The starting design was a 69-residue minibinder that laid a strand and a helix against its target, a PTS EIIA type-1 domain-containing protein from Tumebacillus.

Target sequence: MSLIIRQATLQDFAPIHKLLTTAGLSTAGLGDHIQNYLAVENPNEGKIVGTVGLEIYTEHERLYGLMRSLVLENSTLQAKMGMELLRLFFAYAETKELMALYLFTKSTGIDLFIHMGFSTVEADALPACISQSPSFLAYEGQEITAMVHAYKSTTYPHGHVDIVGN

Starting binder: RIKVSLKPASGSVSKARFEEIKRAVRRVMKSRGLTDLGRPENIEEFFRVAARLLRRYGLSDVLFIFQYD

All structures, and every call on whether binding rose, fell or held, were computed rather than measured.

The binder's second strand paired with a strand near the target's N-terminus, through backbone hydrogen bonds from F66 to target I5 and from Y68 to target L3. Its second helix rested on the target helix carrying A91, Y92 and T95, while binder E44, R48 and R55 formed salt bridges with target R87, E94 and E97, respectively. This design was the first running best.

The R52F mutant was compared with it, and its predicted binding was judged worse. R52, on the second helix, had no stable contact with the target, and the mutant could not be placed reliably, so the contacts do not explain the loss.

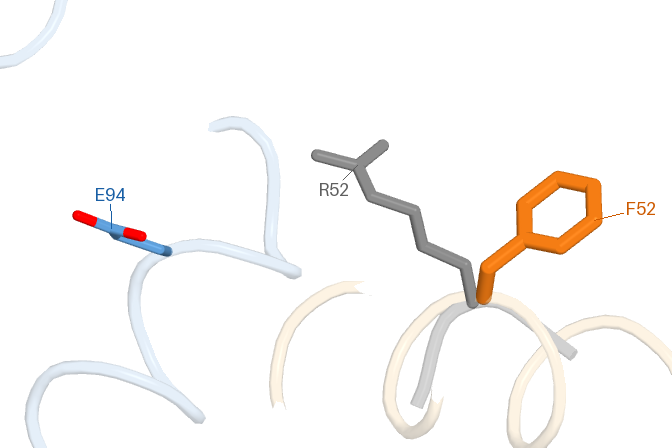
R52F overlaid on the earlier pose near target E94, with the old side chain gray, the new one orange and the target blue. Each close-up shows one of several predicted models, with close polar atoms joined by dashes; only those that persist from model to model count as bonds in the text.

I2R with Q67N likely disfavored complex formation, by a wide computed margin. I2, on the first strand, had only grazed target E84, while Q67 had hydrogen-bonded to target S2 and leaned on I4. No dependable pose emerged. The shorter asparagine may have fallen short of those partners, though the new arginine could also be responsible.

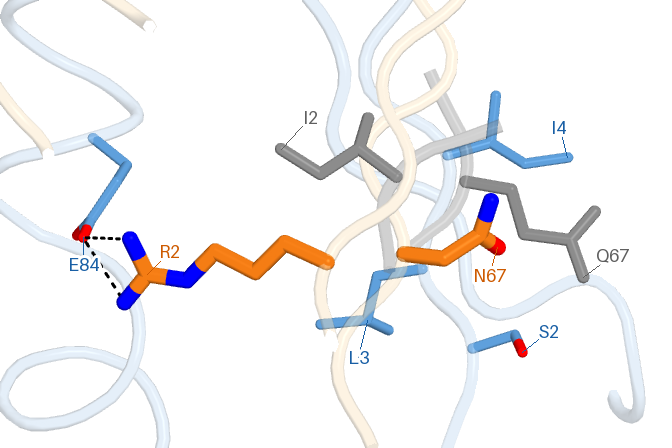
Q67N and I2R with target S2, L3, I4 and E84.

L54E, R55N, L63I and Y68F together were expected to weaken binding greatly. Y68F removed the hydroxyl that could bond to target E84, and R55N removed the charge that paired with target E97. L54 had brushed target Q7, and L63 had rested on T9. With the mutant's placement uncertain, no single mutation could be blamed.

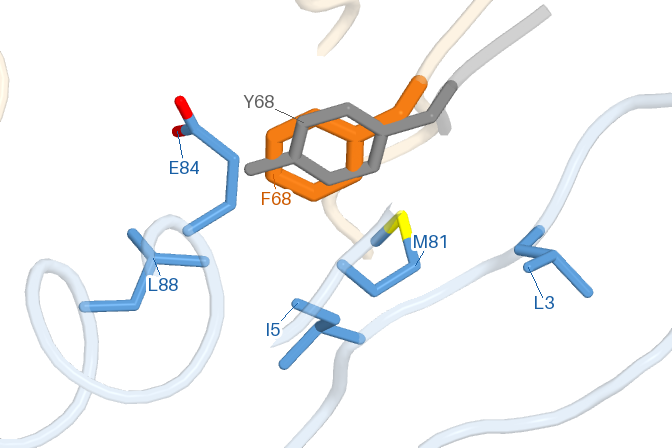
Y68F among target L3, I5, M81, E84 and L88.

The predicted outcome for L59V, F64G, F66Y and Y68T, against the running best, was a large loss. Loop residue L59 had been peripheral, but the other three belonged to the pairing strand. The model found no convincing complex. Glycine may have loosened that strand, and threonine probably could not cover target I5, M81 and E84 as tyrosine had.

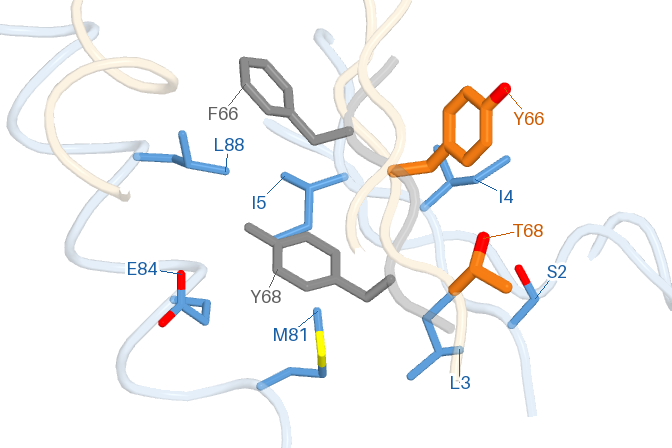
Y68T and F66Y overlaid on the earlier pose, with target L3, I5, M81, E84 and L88.

The mutant carrying R55K, Y57H, L63M and Q67E was assessed next, and its modelled binding was far worse. Y57 had made no lasting contact, whereas R55 had held target T95 and E97, L63 had touched T9, and Q67 had met S2 and I4. Lysine may have been a poor substitute for arginine's branched hydrogen-bonding group, but there was no trustworthy pose to check.

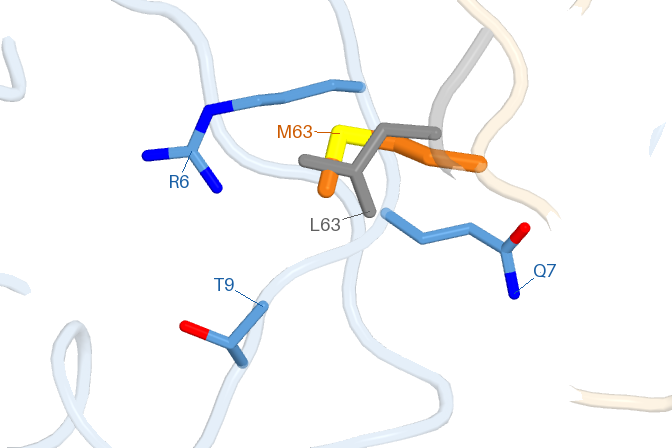
L63M beside target R6, Q7 and T9.

A51T, by the prediction, likely favored complex formation. On the second helix, alanine had touched only target T95, while threonine reached Y92 as well. Binder R48 also gained contact with target A91, and R52 with T95. The slightly larger, branched side chain seems to have filled spare room between the helices. This mutant became the running best.

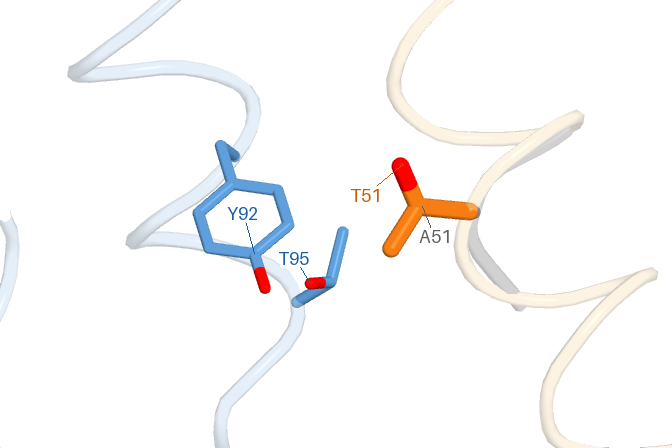
A51T with target Y92 and T95.

R48S, T51E, L63R and F66M were expected to weaken binding severely. The set removed the arginine that bridged to target E94, put a charge where T51 had nestled against target Y92 and T95, and replaced the side chains lying on target T9, I5 and L88. Any of these could have hurt, and the new contacts could not be established.

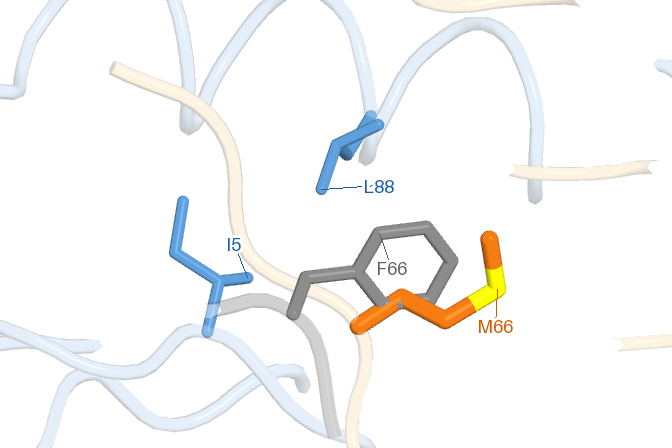
F66M overlaid on the earlier pose, with target I5 and L88.

For E44V, F47E, L54I and Y68E, the computed outcome was a heavy loss, with no reliable pose. Valine could not keep E44's salt bridge to target R87. F47 had sat against target L38, L88 and Y92, and Y68 against I5, M81 and E84, so two glutamates plausibly brought charge onto largely greasy surfaces.

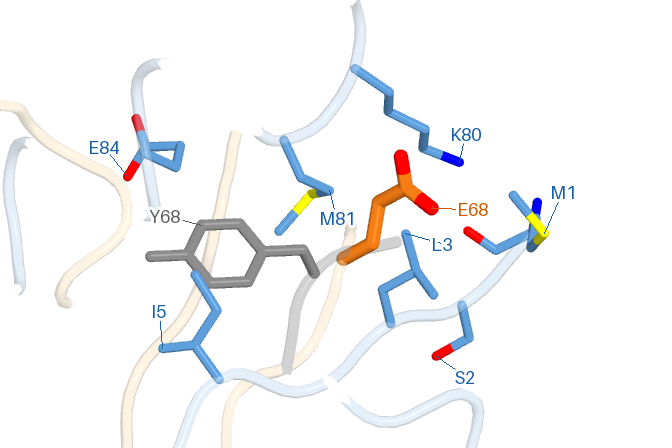
Y68E overlaid on the earlier pose, with target L3, I5, K80, M81 and E84.

The P40Q, L63M, F64I and Q67M mutant was weighed against the running best, and its predicted binding was far better. On the helix, Q40 reached target R87, where proline had had no steady partner. On the strand, M63 lay against target R6 instead of T9, I64 stayed marginal, and M67 kept the contact with target I4 but gave up the hydrogen bond to S2. Binder E44 picked up target A91, and Y68 traded its hydrogen bond to E84 for contact with L88. Better nonpolar packing may explain the gain, though no mutation was isolated. All four were carried forward.

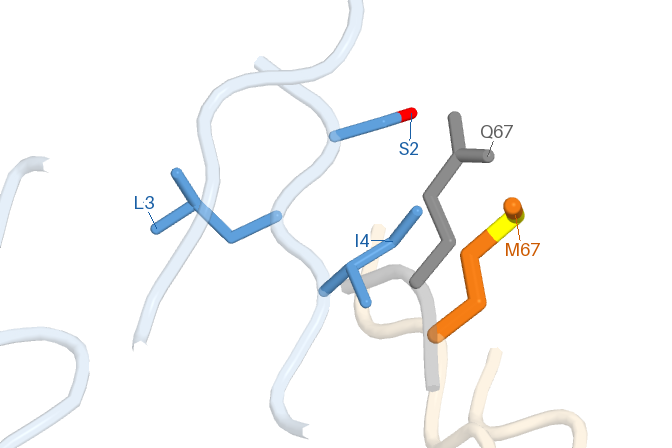
Q67M beside target S2, L3 and I4.

E44P, R48A, F66E and Y68N likely disfavored complex formation, and the predicted drop was large. The partners of target R87 and E94 were gone, as were both aromatic rings covering target I5 and L88, and proline may have distorted the helix. The model could not settle on a bound arrangement.

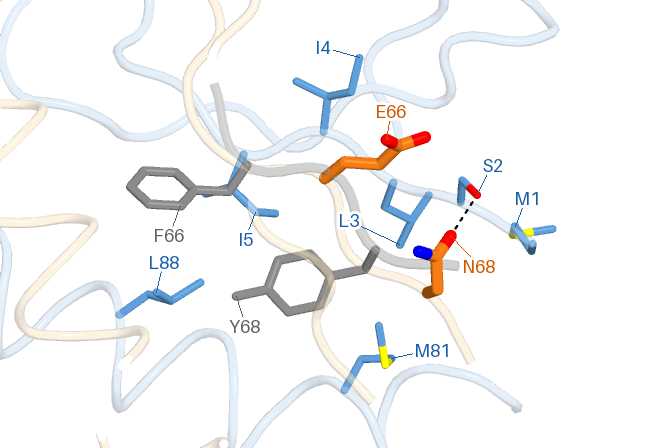
Y68N and F66E with target L3, I5, M81 and L88.

I65V with M67E was expected to weaken binding. Position 65 shifted from target R6 to I4, while E67 stayed on I4 and added a hydrogen bond to S2. Binder R55 gained packing against target T95, but D69 lost its bond to S2 and Y68 lost touch with L88. The new contacts apparently did not repay those losses.

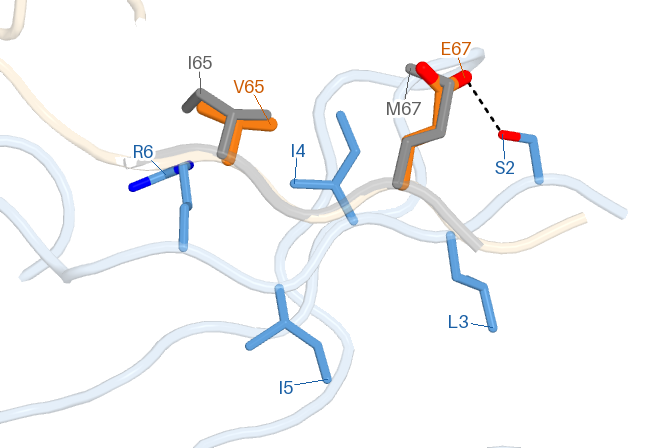
I65V and M67E along target S2, L3, I4, I5 and R6.

The modelled outcome for T35L with F47M, relative to the running best, was a gain. On the helix, M47 kept phenylalanine's contacts with target L88 and Y92 and exchanged L38 for A91, while binder R55 settled against target T95. Flexible methionine may have fitted this hydrophobic patch better than a rigid ring. Loop position 35 had no steady target contact either way, though an indirect contribution remained possible. Both mutations joined the running best.

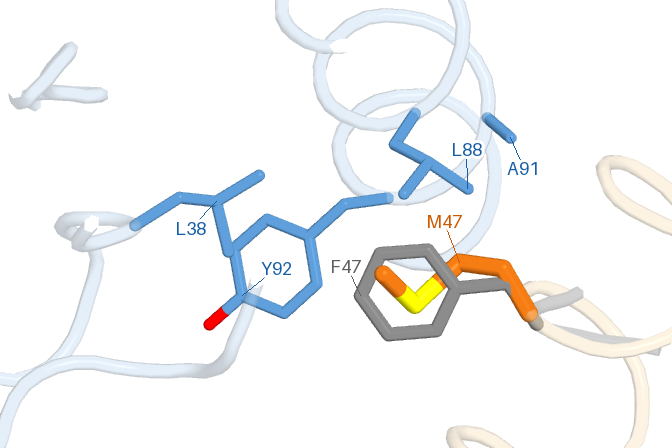
F47M among target L38, L88, A91 and Y92.

The I43V and M67E mutant was set against this new running best, and its computed binding was much worse. Helix residue I43 had only skimmed target L88, and M67 had rested on target I4. No credible pose was found, but a charge beside that nonpolar side chain was one possible cause.

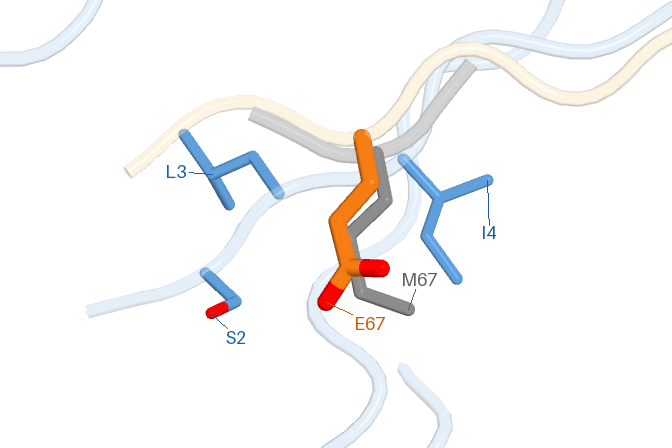
M67E near target S2, L3 and I4.

I65V with M67E, now made on the design carrying L35 and M47, likely disfavored complex formation, this time by a large predicted margin. I65 had covered target I4 and R6, with M67 also on I4, and the mutant could not be positioned with any certainty. Every mutant containing E67 had fared badly, which cast suspicion on it, although it never appeared alone.

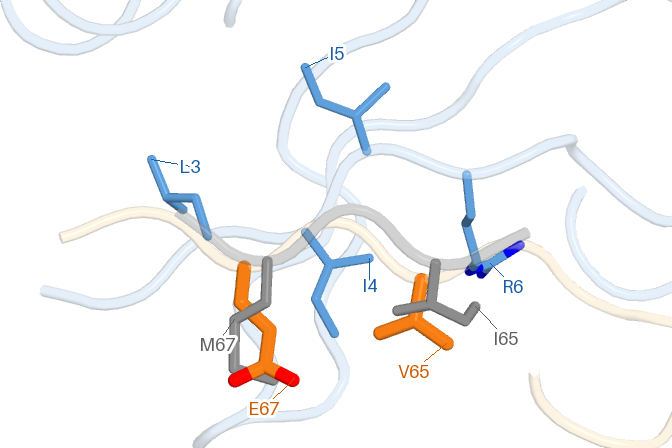
I65V and M67E overlaid on the earlier pose, with target L3, I4, I5 and R6.

R55N with D69E was expected to leave binding about as it was. N55 lost arginine's hydrogen bonds and packing with target T95, but also removed a positive charge near target K96. At the binder's tail, E69 merely brushed target S2, to which aspartate had bonded. Binder Q40 and Y68 gained hydrogen bonds to target E84, while Y68 left L88. These shifts may have cancelled out, and the running best stayed unchanged.

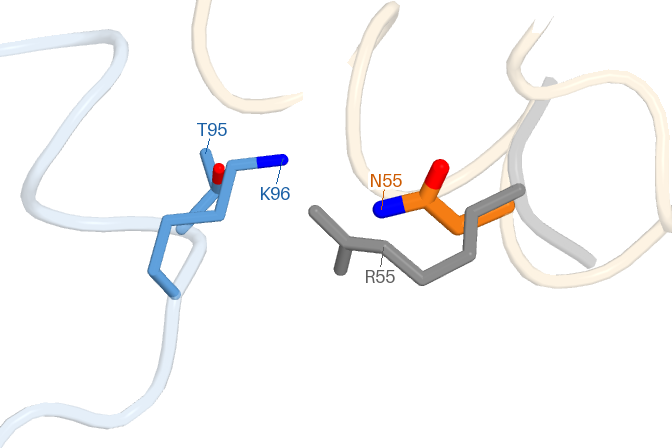
R55N with target T95 and K96.

For L53A with R55K, the predicted outcome was a steep loss. Lysine gave up the hold on target T95 and only grazed E97, although binder Q40 gained a hydrogen bond to target E84. Since the preceding mutant had shed the same T95 contacts at no net cost, their loss seems an incomplete explanation. Position 53 had no stable target contact before or after, so alanine may instead have weakened the binder's own packing.

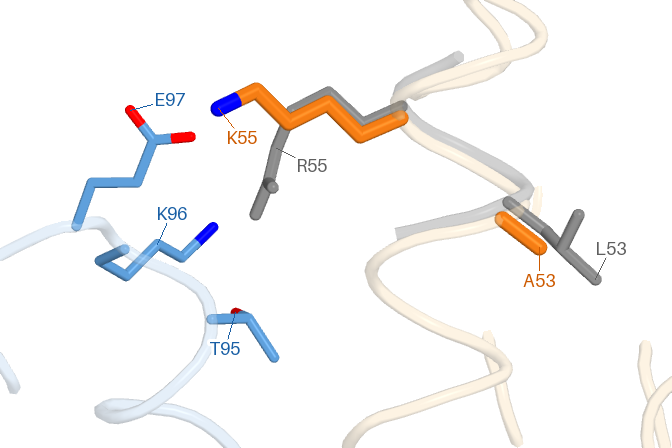
R55K and L53A with target T95, K96 and E97.

The best design overall therefore carried T35L, P40Q, F47M, A51T, L63M, F64I and Q67M. It was predicted to bind far better than the start, and its interface was modelled with confidence.

Final binder: RIKVSLKPASGSVSKARFEEIKRAVRRVMKSRGLLDLGRQENIEEFMRVATRLLRRYGLSDVMIIFMYD

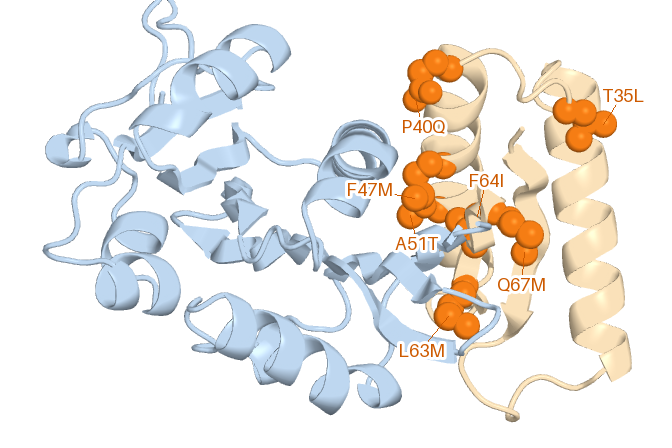
The final complex, with the target pale blue, the binder pale orange and side chains that differ from the start shown as orange spheres.

For this target, the predictions favor a binder that pairs with the N-terminal strand and covers the neighboring helix. On the binder's strand, F66 and Y68 supply backbone hydrogen bonds and aromatic cover for target I5, M81 and L88, while nonpolar M63, I65 and M67 lie along target T9, R6 and I4. On the binder's helix, the favored pattern is a hydrophobic residue such as methionine at 47 and a compact threonine at 51, facing the patch around target Y92. Longer polar side chains line the rim: Q40 and E44 at target R87, R48 bridging to E94, and R52 and R55 at T95, with R55 apparently replaceable in some settings.

The predictions argue against phenylalanine at 52. They also disfavor glutamate at 47, 51 or 67, small or charged replacements for the rings at 66 and 68, and lysine at 55, though those warnings all come from mutants with several changes at once.